# Tuning an antibody against a flatworm FERM domain protein

An aspartate closes a run of four acidic residues in this target, a FERM domain-containing protein from Macrostomum lignano. The run leads out of a helix and into a loop, beside strands bearing hydrophobic side chains. Every structure and outcome here was computed, so statements about binding are a model's predictions rather than measurements.

Target sequence: MFIVVKYGDNKQQLFNPKCLAQALLANIRERCGCSEDDVLDLSDEDGNVKRISKRLDEDPEIVFRDRESLILVKEIKMTSSEGAEERLYMPLLDQLEDDDSFISEFPGIGEL

Starting antibody Fv, numbered sequentially along each chain: VH: QVQLQQSRAELARPGASVKMSCKASGYISPRLLIQWVKQRPGQALEWIGYISVNIGLTKNNQKFKDKATLTADKSSSTAYMQLSSLTSDDSAVYYCARKIRDESYWGQGTTLTVSS VL: DIVLTQSPAILSVTPGDSVSLSCRASQSVRTSLHWYQQRSHESPRLLITYVSSSASGIPSRFSGNGSGTDFTLNINSVETEDFGMYFCQQKKGDNRTFGGGTKLEIK

The two are predicted to dock like this:
């Protein structure tokens, strides 16, 4: 079983998800050249984030399909106009920087 | 249907400021990215920057960093652009735009005329 | 900034002619080169993304090719609605830039 991670300027790499999520994300960070400060995660092509960054001590293979194509994302924290803390996922695939069709998952947004 | 409705034409004097708007309707995405573009009569397009209306993140062309200020109102799905210290060089049509997959959607443009 | 130079500045043709419009970048933009059409008194319209991918609803007579620094927009059998301005755009650099445009006009 392997997954395909898309990132940067139309790049992609293959990863084995049969390990702890912490180990998978560390391997992705190293091989894709991500900042140490980024909280990484993976999204499907529709913008549904797998949230493996919230389950670092678990084996994430159950959330993936074999040969699934995924988009590398990073979590950012924002303060809403009302002072509430919000979390967003920013795509790290350059083709999606200004593509409004990529939906960053929030609690409840994907349900609407 | 996806629409971008821009505010009406503006007439201003040199040194003034103006604030124009771009309201999105139809499909409202979680990010709601609005691009801003300038076009002087008979000239090429110039990219000013973009704002995510729902997130508040911006990316600006450095040429316009001190000229144009991008803001937004999430509750009305509206992006704003304020142009300051106006000169005759700011006389142009200003467009807002969105890209959704392989389609672009453009507002009708707001004409700014700066005259003494 | 990456400068895009379009040529020719003006292209006079008869409907039915086939034409090619050039866009040259001052440095490599790899495949991040896009084409727009603007008819008189209209907003711009996206034609081609990433060198050769047609935008939705664009007639097949429009095609693009090139890479790196040299790019071409082809219009096979120009129709009367095709007259207007054509701009290339790059999104590789920190600041996105447009070319100066090519005006396609009736001969």
């Amino acid at each position: 079983m392997f997954i395909v991670v898309k990132y940067g300027d139309n790049k992609q790499q293959l990863f084995n998800p049969k390990c702890l999520a912490q180990a998978l994300l560390a391997n992705i960070r190293e091989r894709c050249g991500c900042s140490e400060d980024d909280v990484l995660d993976l999204s499907d092509e529709d913008g549904n984030v797998k949230r493996i960054s919230k389950r670092l001590d678990e084996d994430p293979e159950i959330v993936f399909r074999d040969r699934e194509s995924l988009i590398l994302v990073k979590e950012i924290k924002m303060t809403s106009s009302e002072g509430a803390e919000e979390r967003l996922y920013m795509p790290l695939l350059d083709q999606l920087e200004d593509d409004d069709s990529f939906i960053s998952e929030f609690p409840g947004i994907g349900e609407l | 249907q996806v629409q971008l409705q821009q505010s009406r034409a503006e007439l201003a004097r040199p040194g003034a400021s103006v604030k124009m708007s771009c309201k999105a309707s139809g499909y409202i995405s979680p990010r709601l990215l609005i691009q801003w573009v300038k076009q002087r009569p008979g000239q090429a397009l110039e990219w000013i920057g973009y704002i995510s209306v729902n997130i508040g993140l911006t990316k600006n062309n450095q040429k316009f960093k001190d000229k144009a200020t991008l803001t937004a109102d999430k509750s009305s799905s509206t992006a704003y652009m304020q142009l300051s210290s106006l000169t005759s060089d700011d006389s142009a049509v200003y467009y807002c735009a969105r890209k959704i997959r392989d389609e672009s959607y453009w507002g009708q443009g707001t004409t700014l005329t700066v005259s003494s | 900034d990456i400068v895009l130079t379009q040529s020719p500045a003006i292209l006079s043709v008869t409907p039915g002619d086939s034409v090619s419009l050039s866009c040259r970048a001052s440095q490599s933009v790899r495949t991040s080169l896009h084409w727009y059409q603007q008819r008189s008194h209209e907003s711009p319209r996206l034609l081609i993304t990433y060198v050769s991918s047609s935008a939705s609803g664009i007639p097949s007579r429009f095609s693009g090719n090139g890479s790196g620094t040299d790019f071409t927009l082809n219009i096979n059998s120009v129709e009367t609605e095709d007259f207007g301005m054509y701009f290339c755009q790059q999104k590789k650099g920190d600041n996105r830039t447009f070319g100066g445009g090519t005006k396609l006009e009736i001969k």

That aspartate, target Asp100, began with a salt bridge to VH Arg98 and hydrogen bonds to VH Ser29 and nearby antibody backbone. VH Lys59, VL Lys91 and VL Arg96 paired with target Glu97 or Asp98. Each mutant was built on, and compared with, the best design so far.

1. The predicted affinity class for VH R31P/Q35F with VL Y50T was severely compromised. In CDR-H1, Arg31 had rested against target Pro91 and hydrogen-bonded to the backbone of target Leu96, Glu97 and Asp99, bonds that proline cannot donate. VH Gln35 had grazed target Asp98, and VL Tyr50 had leaned on target Gln95. The mutant could not be placed reliably, and no single substitution could be blamed.

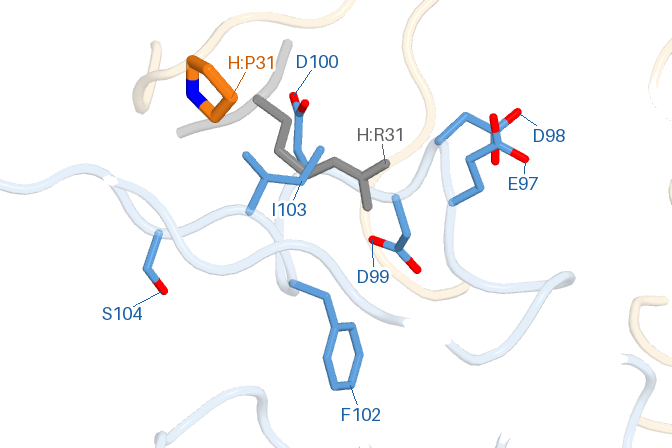
VH R31P near target Glu97 through Asp100, with the old side chain in gray, the new one in orange and target residues in blue. The close-ups each come from a single predicted structure, whose polar contacts are dashed; the text counts only contacts that most of the models share.

2. Per the model, VH L57Y probably made little difference to affinity. This CDR-H2 leucine had only brushed target Ile76. Tyrosine reached target Met90, and VH Pro30 picked up target Phe106, but the added contact brought no clear benefit and the starting design stayed.

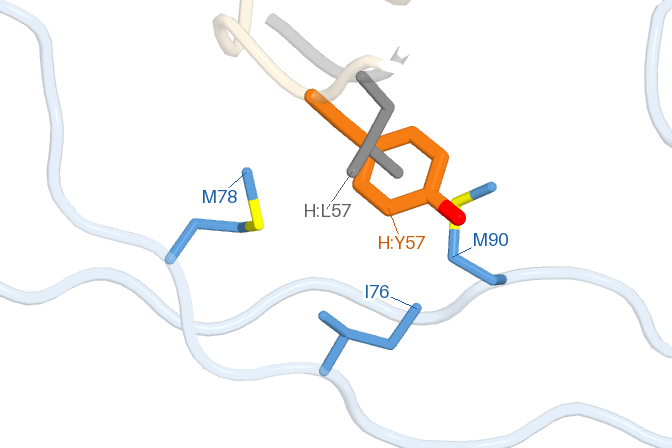
VH L57Y beside target Ile76, Met78 and Met90.

3. As for VH Q35E, it was predicted to bind more loosely. Gln35 sat at the edge of target Asp98, so glutamate would put a negative charge beside an acidic patch. Repulsion is a reasonable inference, although the model gave no dependable arrangement to inspect.

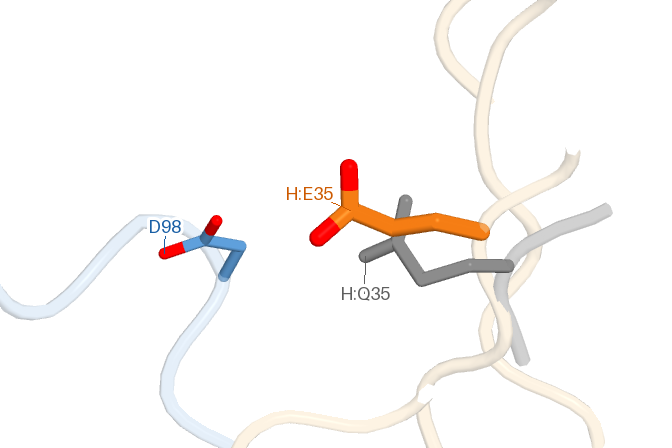
VH Q35E next to target Asp98.

4. Consider VH Y27L/L32N/Y50K, which worsened predicted binding. Tyr27 had skimmed target Ile103, the backbone of Leu32 had bonded to target Asp100, and Tyr50 had both hydrogen-bonded to and lain against target Glu97. Lysine might seem a natural partner for glutamate, but it lacks tyrosine's broad ring. With the complex uncertain and the substitutions combined, the cause stayed open.

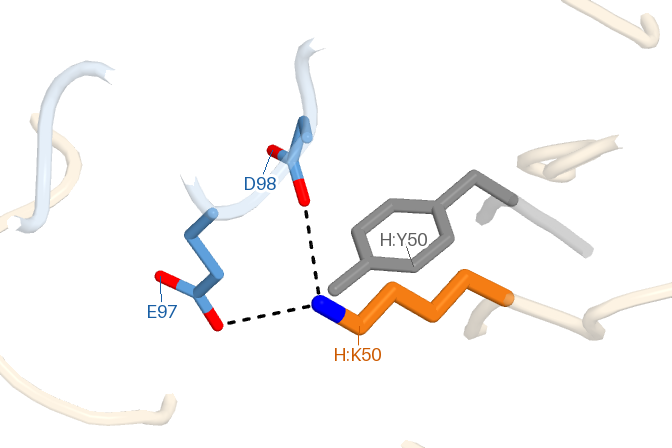
VH Y50K near target Glu97 and Asp98.

5. Our model suggested that VH R31G hindered recognition of the target. Glycine removed the side chain that had met target Pro91 and the backbone of the acidic turn, and no convincing complex emerged. Tested alone, this substitution pointed to Arg31 as an anchor, though glycine's flexibility may also have mattered.

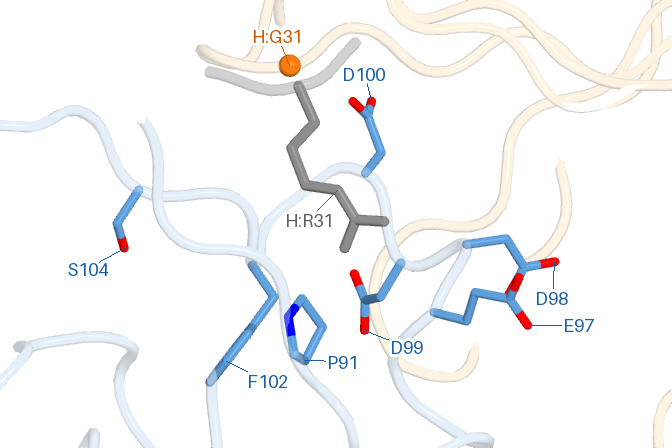
VH R31G among target Pro91, Glu97, Asp99 and Asp100.

6. For VH P30E/Y50P/R101W, the predicted affinity class fell sharply. Pro30 had nestled against target Ile103 and Ile109, an unpromising home for a charge. Proline at 50 gave up the hydroxyl that had bonded to target Glu97, and tryptophan replaced a CDR-H3 arginine lying along target Ser101. Any of these could have contributed, and the binding mode was unresolved.

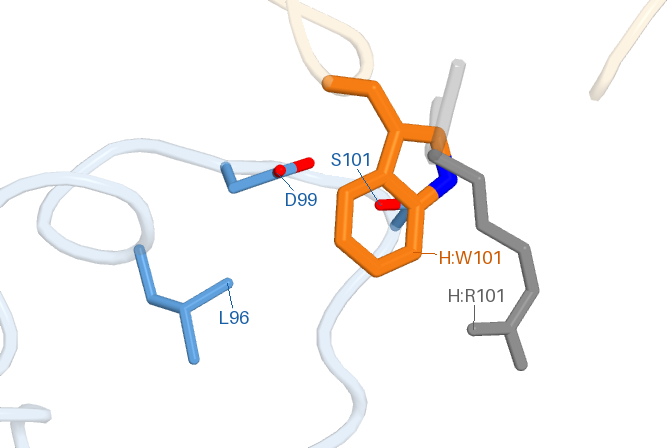
VH R101W near target Leu96, Asp99 and Ser101.

7. According to the model, VH R31Y probably lowered affinity. Tyrosine offered bulk and a hydroxyl, but neither arginine's charge nor its ability to donate hydrogen bonds to several backbone carbonyls at once. No trustworthy placement was found, suggesting that size alone was insufficient.

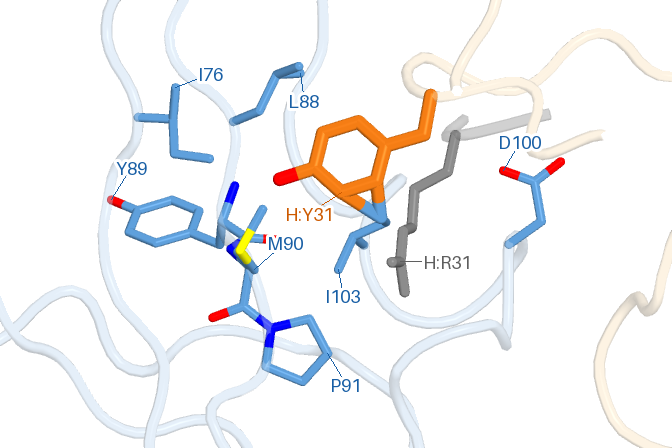
VH R31Y with target Leu88, Met90, Pro91 and Asp100.

8. Turning to VH R31L, the prediction was looser binding. Leucine could in principle cover target Pro91, but its side chain cannot hydrogen-bond, and this complex was also uncertain. Small, aromatic and aliphatic replacements had now each fallen short, implicating arginine's charged tip.

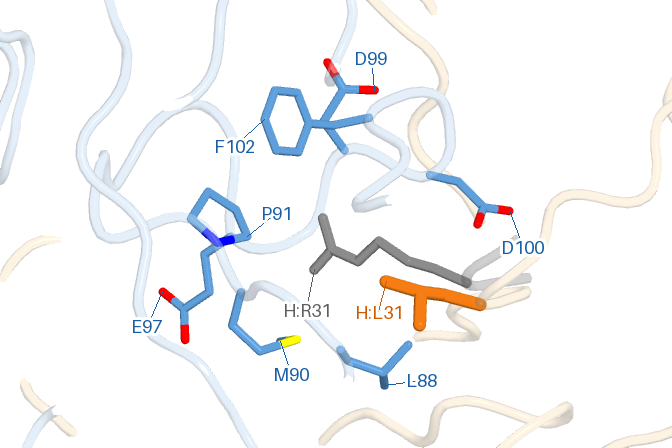
VH R31L near target Pro91, Glu97 and Asp99.

9. Take VH Y27D/R31S with VL R96Q, which made predicted binding far worse. Besides losing VH Arg31, it removed the CDR-L3 arginine that had formed salt bridges with target Glu97 and Asp98, and added an acid near target Ile103. A less positive antibody plausibly suited this surface poorly, but the model settled on no reliable complex and the effects could not be separated.

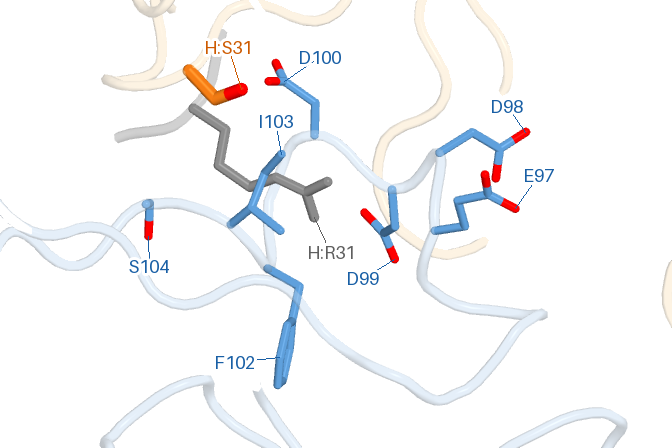
VH R31S beside target Glu97 through Asp100.

10. The model indicated that VH K99R enhanced recognition. This CDR-H3 lysine had engaged target Asp100 only backbone to backbone. Arginine kept that bond, formed a salt bridge with target Asp98, lay against Asp98 and Asp99, and hydrogen-bonded to the backbone of target Gln95. The charge was unchanged, so arginine's reach and flat, branched tip probably made the difference. K99R was carried forward.

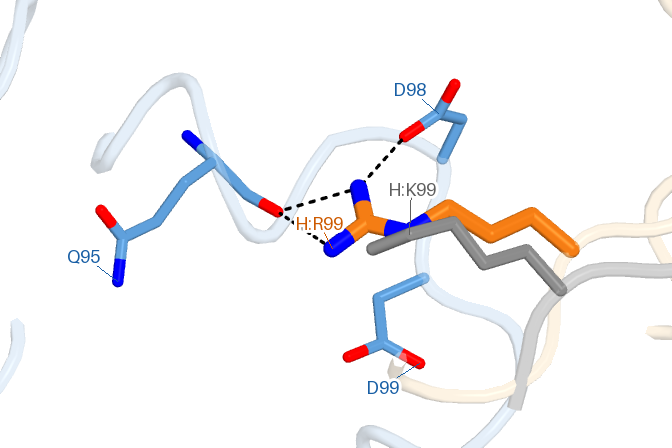
VH K99R with target Gln95, Asp98 and Asp99.

11. The computed affinity class for VH P30Y/L57Y/R101K was improved. Pro30 had by now been touching only target Ile103, whereas tyrosine spread across target Leu88, Ile103, Glu105, Phe106 and Pro107. Tyr57 added target Ile76 to the Met90 contact leucine had in this background, and Lys101 kept the backbone bond to target Asp99. Since L57Y had earlier been neutral, Tyr30 is a tempting explanation, but it was never tested alone. All three were kept.

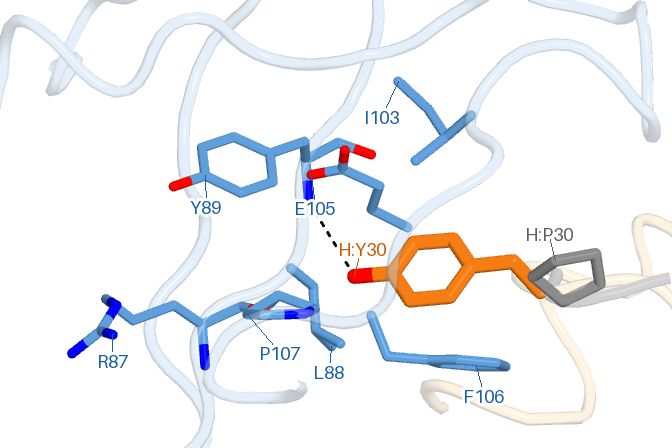
VH P30Y with target Leu88, Ile103, Phe106 and Pro107.

12. Per the model, VH L33K probably reduced affinity. Lysine traded leucine's packing on target Asp98 for a hydrogen bond to the backbone of target Glu97, without forming a salt bridge. Its own backbone still held target Asp100, and VH Arg31 gained contact there, but VH Ser29 and Leu32 lost their grip on that aspartate. The substitution seemed to unsettle CDR-H1 and was dropped.

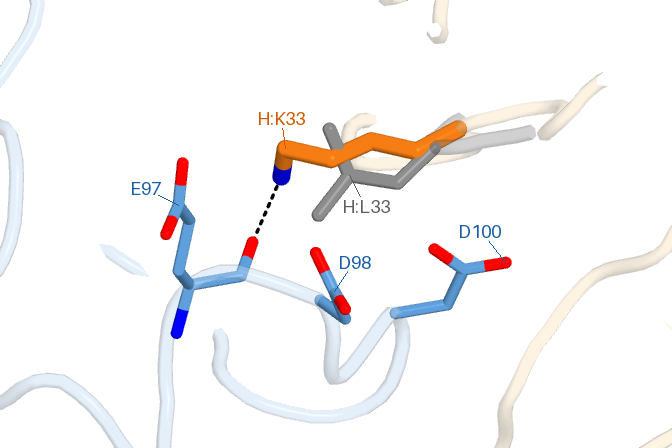
VH L33K near target Glu97, Asp98 and Asp100.

13. As for VH L32S, it was predicted to bind more tightly. Both residues bonded to target Asp100 through their backbone, so the direct contact did not explain the gain. Elsewhere, VH Arg31 reached target Leu88 and Met90 and VH Ile55 reached target Glu86, while VH Ser29 lost a bond to Asp100's backbone. The smaller side chain may have let the loop settle differently. It joined the best design so far.

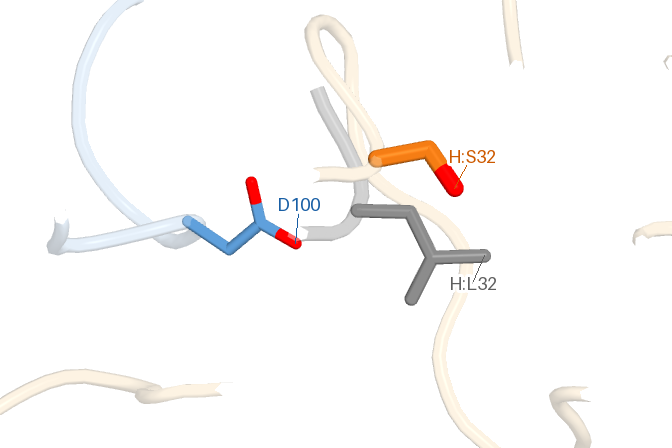
VH L32S beside target Asp100.

14. Consider VH I55Y, which improved predicted binding. In CDR-H2, tyrosine met the same target residues as isoleucine, Met78, Glu86 and Leu88, perhaps covering them more fully. Farther away, VH Gly26 gained a backbone bond with target Leu112 and VH Tyr27 settled against target Gly110 and Glu111, while VH Tyr30 lost a bond to target Arg87's backbone. Either region might account for the gain, and the substitution was retained.

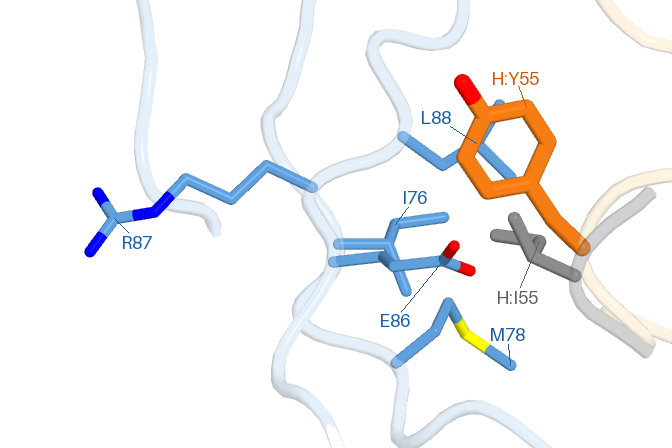
VH I55Y with target Met78, Glu86 and Leu88.

15. Our model suggested that VH L33K, in this newer background, greatly hindered recognition. Lysine again bonded to target Glu97's backbone, giving up leucine's packing on target Asp98 and Asp100. VH Tyr27 switched to target Asp100 and Ser101, and both it and VH Gly26 let go of the target's C-terminal tail. In both backgrounds, leucine appeared to help keep CDR-H1 in position.

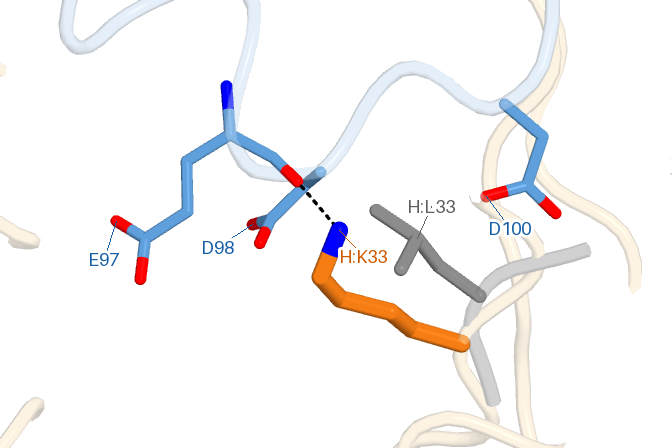
VH L33K beside target Glu97, Asp98 and Asp100.

The best design overall was mutant 14, carrying VH P30Y/L32S/I55Y/L57Y/K99R/R101K and an unchanged VL. Its predicted binding was far better than the start's, with a confidently modelled interface.

Final sequence: VH: QVQLQQSRAELARPGASVKMSCKASGYISYRSLIQWVKQRPGQALEWIGYISVNYGYTKNNQKFKDKATLTADKSSSTAYMQLSSLTSDDSAVYYCARRIKDESYWGQGTTLTVSS VL: DIVLTQSPAILSVTPGDSVSLSCRASQSVRTSLHWYQQRSHESPRLLITYVSSSASGIPSRFSGNGSGTDFTLNINSVETEDFGMYFCQQKKGDNRTFGGGTKLEIK

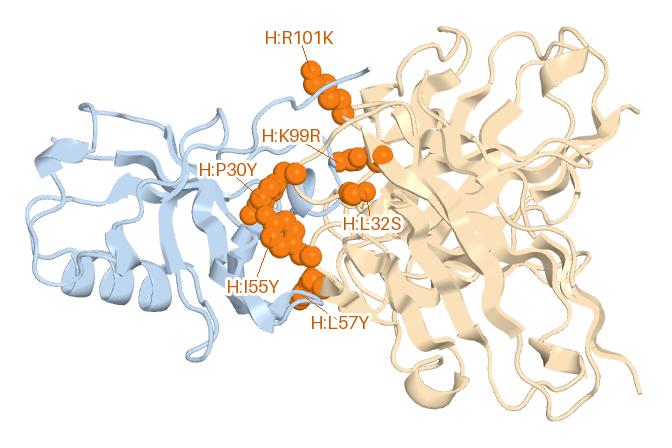
The final complex, with the target in pale blue, the antibody in pale orange and side chains differing from the start as orange spheres.

For this target, the predictions favored an antibody that surrounded the acidic run from Glu97 to Asp100 with well-placed positive charges and hydrogen-bond donors. Arginine at VH 31 and 99 had the clearest support, with both reaching target backbone. VH Lys59, VH Arg98, VL Lys91 and VL Arg96 supplied the final salt bridges to the run, and VH Tyr50 bonded to target Glu97, though none was tested alone.

Around that core, the predictions favored a small serine at VH 32, leucine at VH 33 and tyrosine at VH 55. Tyrosines at VH 30 and 57 also covered the hydrophobic surface around target Leu88, with less certain individual value. The model argued against replacing VH Arg31, putting an acid at VH 35, or swapping the packing of VH Leu33 for a lysine simply because target acids lay nearby.